The binder covers a mostly helical surface of a ribbon-helix-helix CopG family protein from Phyllobacteriaceae, where aromatic side chains and glycines lie among polar and charged residues.

Target sequence: MANEMSEKKRHHTERFRGRLVERWTNAKSGYVGFLTGQGYSSVEIEKIMADGTSAPTVRGLWRRWGLPLSELRGDRRNPVTIQLTYSQRAKLVRLAEKRGLTRQEYLRRIAVCAIADDMYEAVTDGEFDE

The starting design is an 83-residue minibinder: MTLEEILEYVNKLEKRAKEALEKGKLSEKSYRSQKISYYIFKKLAIQSIKEGEEEEEAEEFKFIADLMEEFLEQRIEEFREAQ

Computed backbone of the complex, before any changes:
């Protein structure tokens, strides 16, 4: 399902069209921060701002602010990528749907729990030893 | 509203979001998103005060705070409809 909020939020960006393009007020940065918190990517924020603000500039602001994004949203800068076979992916879809979850959330919950208690041996049960 | 009053308002929004989460009226994902927005807002509003710009920026911070309230209400409504 498309994110209807992103389409309906574009009209409010006109109130933050800054006249001092080379200058960043705290309120302008606050609006970027609001969009960041709502889950917009730096590229999406660049398009929403439409005032010369670039995606690299947005990411630079995130770093300068010392934002705890990795603790609040997960570390999006350093994802762990997992390759599954086509059949494994199909089964993942069914298992996630059975629980009303996305594929990503299903895997995340399993991974977080297994990591927290170091369940590698219990979960794999020697499957990858031999 | 002064910027200090706006900050107190955002603290109340955070309490509302937490209560909605505890009552099953807001998803965990939405709560985390709102909490991130509140954290960033408060950090920048405090910086505006430190720089002596709170009077010039209060109106714009108020607008952002109103957006944050609107979005919280929308996330609560979306979650209710999905049930």
């Amino acid at each position: 399902m498309a994110n209807e909020m992103s389409e309906k939020k574009r009209h409010h960006t006109e109130r933050f069209r800054g006249r001092l393009v080379e200058r960043w007020t705290n309120a302008k940065s606050g609006y970027v921060g609001f969009l960041t918190g709502q889950g917009y990517s730096s590229v999406e924020i660049e398009k929403i701002m439409a005032d010369g603000t670039s995606a690299p500039t947005v990411r630079g602001l995130w770093r300068r602010w010392g934002l705890p994004l990795s603790e609040l949203r997960g570390d999006r800068r350093n994802p762990v990528t997992i390759q599954l076979t086509y059949s494994q992916r199909a089964k993942l879809v069914r298992l996630a749907e059975k629980r009303g979850l996305t594929r990503q959330e299903y895997l995340r919950r399993i991974a977080v729990c297994a990591i927290a208690d170091d369940m590698y041996e219990a979960v794999t049960d020697g499957e990858f030893d031999e | 509203m002064t910027l200090e009053e706006i900050l107190e308002y955002v603290n109340k929004l955070e309490k509302r979001a937490k209560e909605a989460l505890e009552k099953g009226k807001l998803s965990e994902k939405s709560y985390r998103s709102q909490k991130i927005s509140y954290y960033i807002f408060k950090k920048l509003a405090i910086q505006s005060i430190k720089e002596g710009e709170e009077e010039e920026e209060a109106e714009e911070f108020k607008f952002i705070a109103d957006l944050m309230e609107e979005f919280l209400e929308q996330r609560i409504e979306e979650f209710r409809e999905a049930q």

Its second helix lies against the target's Gly33, Gly37, Trp65 and Leu67, while its third covers the target's Phe16, Tyr31 and Phe34. Both reach target Asn26. All structures and effects on binding described here are computed, and none has been tested by experiment. Each candidate carries mutations made in the incumbent, the best binder so far, and is judged against it.

Glu53Tyr/Glu57Lys/Met68Gly is predicted to be damaging. In the incumbent, Glu57 hydrogen-bonds to the backbone of target Asn26 and Ala27, Glu53 grazes that asparagine, and Met68 rests on target Phe34. The candidate cannot be placed reliably on the target, so charge reversal and a helix-loosening glycine are only possible causes.

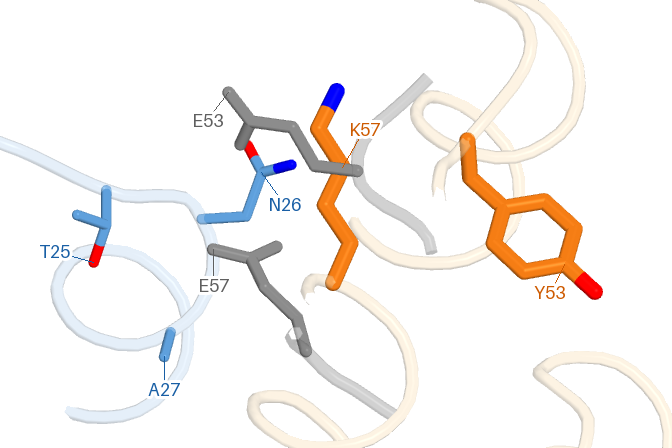
Glu57Lys and Glu53Tyr beside target Thr25, Asn26 and Ala27, with old side chains gray, new ones orange and target residues blue. Here and below, any dashes link polar atoms that lie close in one sampled model; the text goes by what most predictions agree on, which may be fewer bonds.

Leu44Phe/Glu51Thr is predicted to be strongly advantageous and becomes the incumbent. The phenylalanine keeps leucine's contacts with target Ser29 and Trp65 and also reaches Asn26. Threonine gives up a hydrogen bond to that asparagine, but binder Gln47 and Glu53 form new ones, and binder Arg32 pairs with target Glu71. The broader ring plausibly fills the site better, although neither mutation is tested alone.

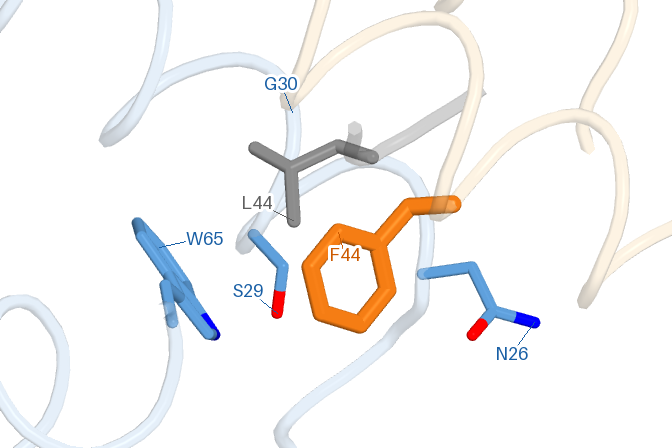
Leu44Phe among target Asn26, Ser29, Gly30 and Trp65.

For Lys29Ser/Phe44Ser/Glu57Asp, the predicted effect is damaging. Binder Ser44 trades the ring's packing for a hydrogen bond to the backbone of target Gly30, and the shorter Asp57 loses the bonds to target Asn26 and Ala27. Either loss could matter, whereas binder position 29 stays peripheral.

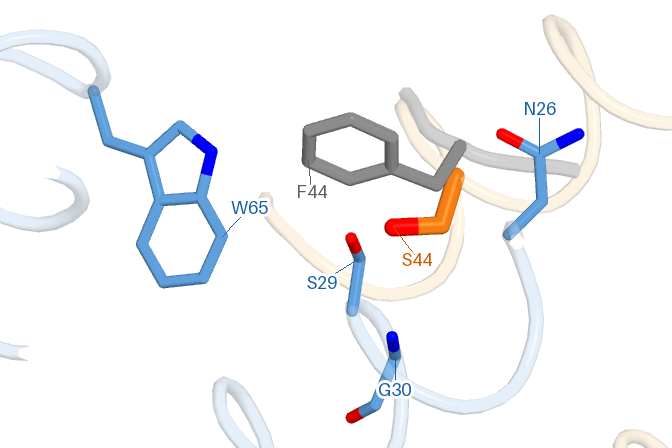
Phe44Ser with target Asn26, Ser29, Gly30 and Trp65.

Phe63Gln alone is predicted to be damaging. The ring lies against target His12, Arg15 and Phe16, while glutamine instead bonds to the backbone of target Arg17 and Gly18. These polar contacts apparently fail to repay the lost nonpolar burial.

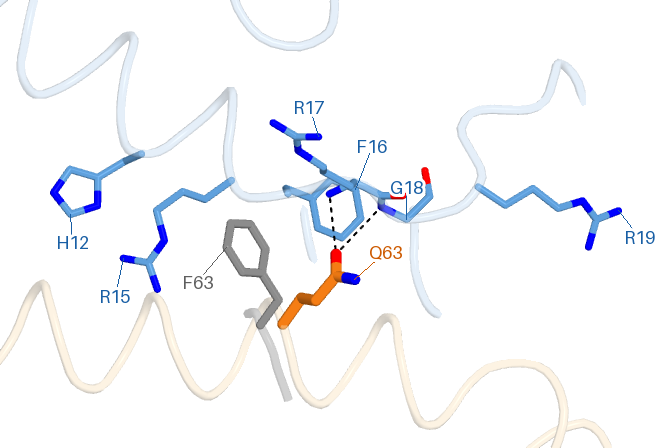
Phe63Gln near target His12, Arg15, Phe16, Arg17 and Gly18.

Glu60Asp is predicted to be advantageous and is carried forward. The acid still touches target Phe16 and Ala27 but now forms salt bridges with target Arg15 and Arg19. Since the charge is unchanged, the shorter side chain probably positions its carboxylate better.

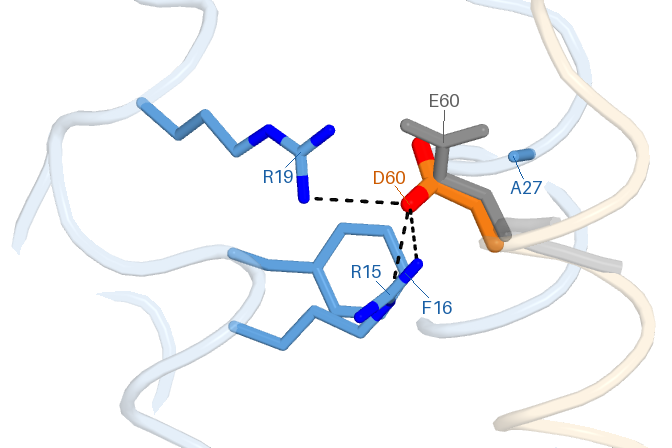
Glu60Asp with target Arg15, Phe16, Arg19 and Ala27.

Ile40Phe/Lys43Arg/Ile64Val is expected to be severely damaging. Binder Phe40 loses isoleucine's contact with target Leu67, and the smaller Val64 withdraws from target Phe16 and Gly30. Binder Arg43 gains a hydrogen bond to the backbone of target Trp65, seemingly too little to offset poorer packing on both helices.

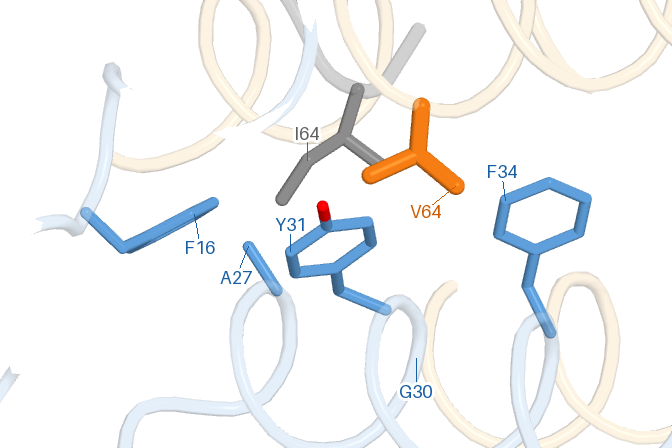
Ile64Val among target Phe16, Gly30, Tyr31 and Phe34.

A damaging effect is predicted for Tyr31Leu. Neither side chain touches the target steadily, so direct contacts do not explain the result. The effect may be indirect, as binder Glu57 loses a bond to target Asn26 and binder Ile64 leaves target Phe16.

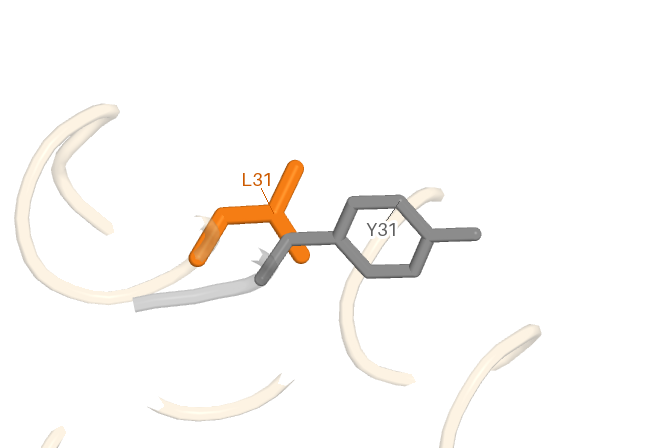
Tyr31Leu, with no target residue close enough to draw.

Ile36Tyr/Ser48Glu/Glu57His is predicted to be highly damaging. Tyrosine retains contact with target Gly37 and Leu67 but loses Thr36. Binder Glu48 gains a hydrogen bond to target Asn26, while histidine rests on target Thr25 without glutamate's backbone bonds. Losing an acid suited to backbone amides at the start of a target helix may contribute.

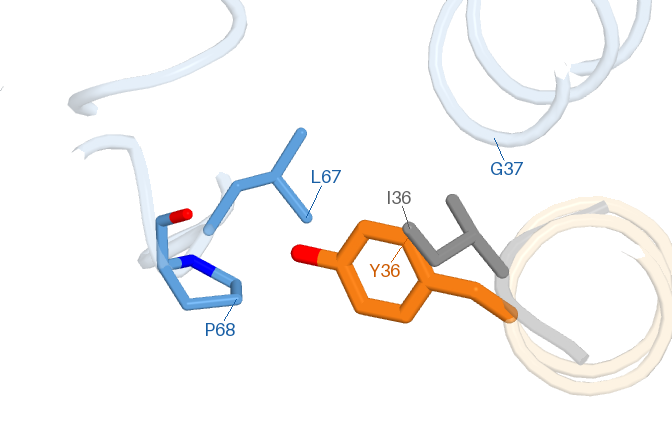
Ile36Tyr near target Gly37, Leu67 and Pro68, with the old binder laid onto the new pose.

Ser33Gly/Ile40Val/Phe71Ala, predicted to be advantageous, becomes the incumbent. All three side chains shrink. Glycine gives up a backbone bond to target Gly37, alanine keeps target Phe34 but leaves Gln38, and valine preserves the contacts with target Gly33, Trp65 and Leu67. Binder Ile36 now reaches target Pro68, and binder Tyr39 bonds to the backbone of target Trp65. Less bulk may let the helices settle better, though no single mutation can be credited.

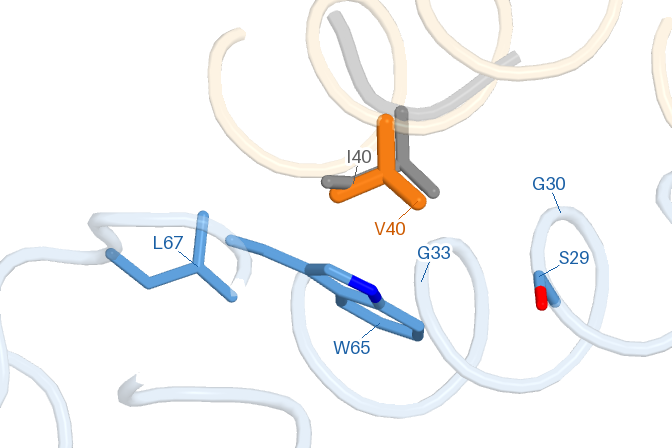
Ile40Val with target Gly33, Trp65 and Leu67.

Arg75Thr is predicted to be tolerated, with essentially no change, and the incumbent stays. Arginine's hydrogen bond to target Gln38 disappears, but binder Ser37 forms one to the same residue, perhaps compensating.

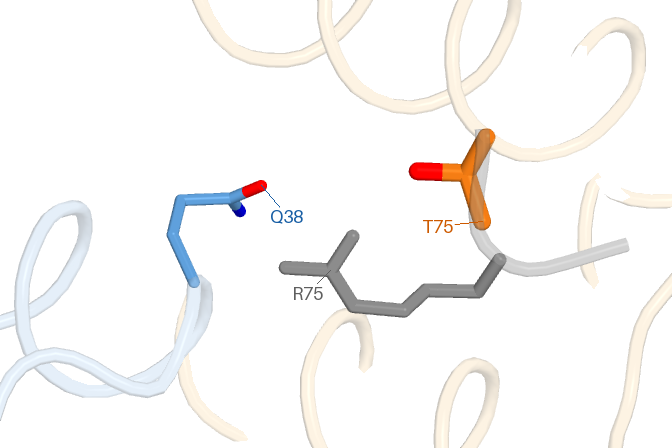
Arg75Thr beside target Gln38.

With Gly33Leu/Val40Tyr, the predicted effect is severely damaging. Leucine only brushes the target, while tyrosine keeps valine's partners and adds a backbone bond to target Trp65. However, binder Ile36 loses target Leu67 and Pro68, and the salt bridge to target Glu71 breaks, suggesting that added bulk displaces the second helix.

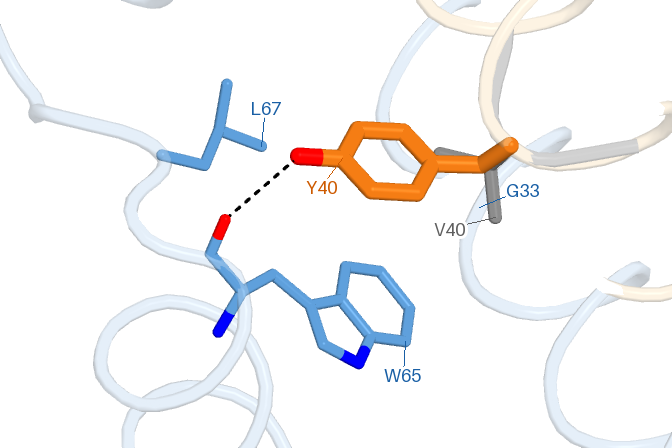
Val40Tyr near target Gly33, Trp65 and Leu67, with the old binder laid onto the new pose.

Phe61Ile/Phe63Tyr/Ile64Val is predicted to be damaging. Tyrosine adds a hydrogen bond to target His12, but isoleucine loses target Asn26 and valine loses target Ala27. Binder Gln47, Glu53 and Glu57 also lose bonds to that asparagine, so nearby packing may support this polar network.

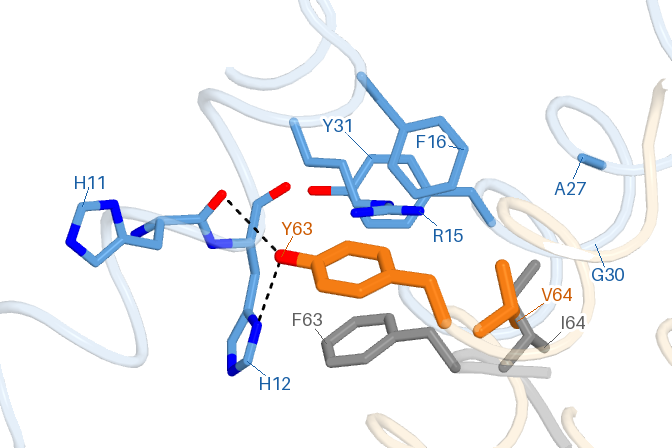
Ile64Val and Phe63Tyr among target His12, Arg15, Phe16, Ala27 and Tyr31.

Phe63Ile is expected to be tolerated, about level with the incumbent, and is not adopted. Isoleucine keeps target Phe16 and exchanges His12 and Arg15 for Arg19. Target Arg15 pairs with binder Glu70 in place of Glu59 and Asp60. Set beside the glutamine result, this suggests that nonpolar character matters more here than aromaticity.

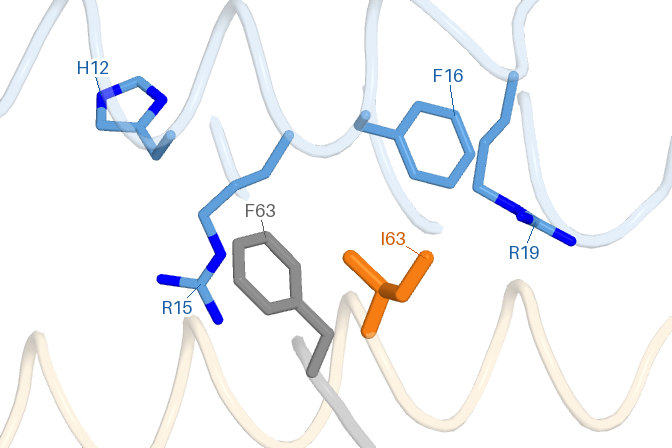
Phe63Ile with target His12, Arg15, Phe16 and Arg19.

Gly33Asn/Gln47Glu is predicted to be neutral, leaving the incumbent in place. Asparagine, like glycine, only skims target Gly37. Glutamate stays against target Asn26 without glutamine's hydrogen bond, a loss perhaps balanced by a new bond from binder Gln34 to target Gln38.

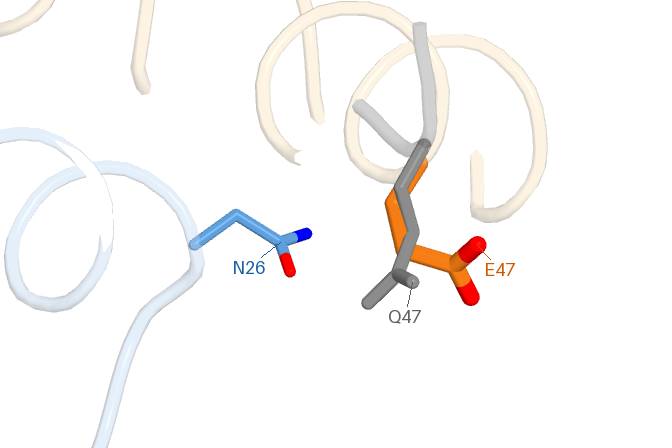
Gln47Glu beside target Asn26.

Gly33Leu/Ser37Trp/Val40Gln is predicted to be strongly damaging. Leucine reaches target Leu72, but tryptophan replaces serine's backbone bond to target Phe34 with packing, and glutamine loses target Gly33 and Trp65. Binder Ile36 also parts from target Thr36, Gly37 and Leu67. Crowding and polarity at a nonpolar site are both plausible causes.

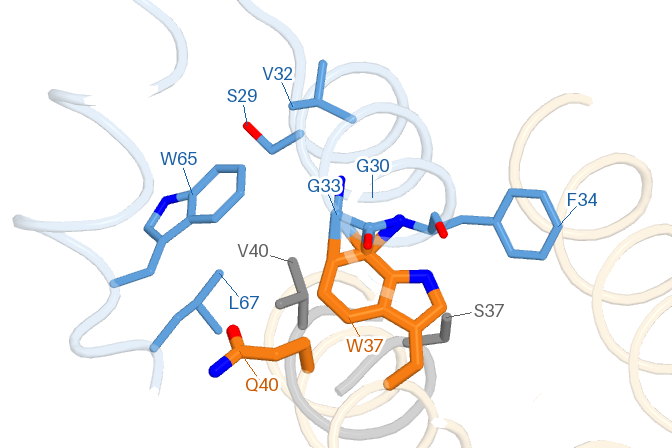
Val40Gln and Ser37Trp among target Gly33, Phe34, Trp65 and Leu67.

Lys29Ser/Phe63Ile/Arg75Lys is predicted to be tolerated, with no clear gain, and is not kept. Serine loses a glancing contact with target Asp75, isoleucine only grazes target Arg15 and Phe16, and lysine lacks the bond to target Gln38. The thinner contacts do not explain the unchanged outcome.

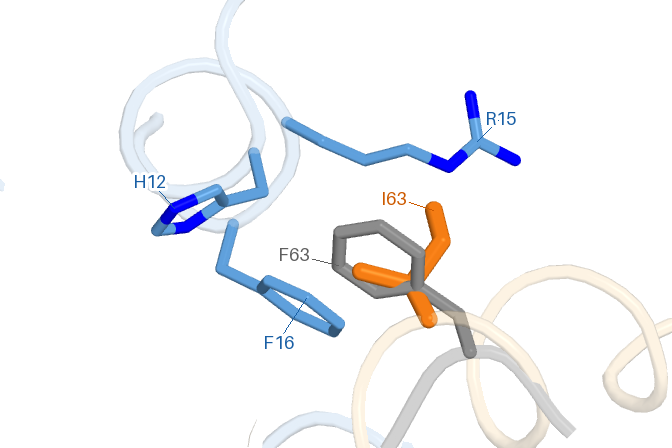
Phe63Ile near target His12, Arg15 and Phe16.

The best design overall carries Ser33Gly/Ile40Val/Leu44Phe/Glu51Thr/Glu60Asp/Phe71Ala and is predicted to bind far better than the start.

Final sequence: MTLEEILEYVNKLEKRAKEALEKGKLSEKSYRGQKISYYVFKKFAIQSIKTGEEEEEAEDFKFIADLMEEALEQRIEEFREAQ

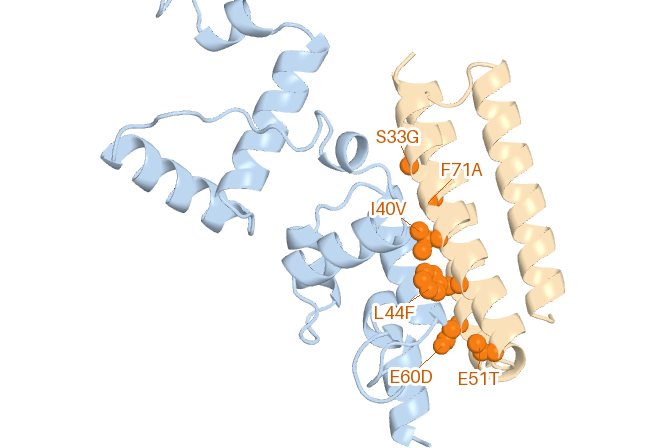
The final complex, with the target pale blue, the binder pale orange and side chains that differ from the start as orange spheres.

On the binder's second helix, the predictions favor compact nonpolar residues, Ile36 and Val40, against the target's Gly33, Gly37 and Leu67, with a small Ser37 alongside and Phe44 spanning target Asn26 and Trp65. On the third helix they favor Phe61, Ile64 and a nonpolar residue at 63, together covering target Ala27, Phe16 and Tyr31. The preferred acids differ in reach: binder Glu57 for the backbone of target Asn26 and Ala27, and binder Asp60 near target Arg15. Binder position 75 is permissive, while Tyr31 is better retained despite its lack of contact.

The predictions disfavor large or polar residues at binder position 40, replacement of Glu57, and smaller residues at 44 or 64, although that evidence comes from combined mutations. In these models, an added hydrogen bond seldom makes up for disturbed packing.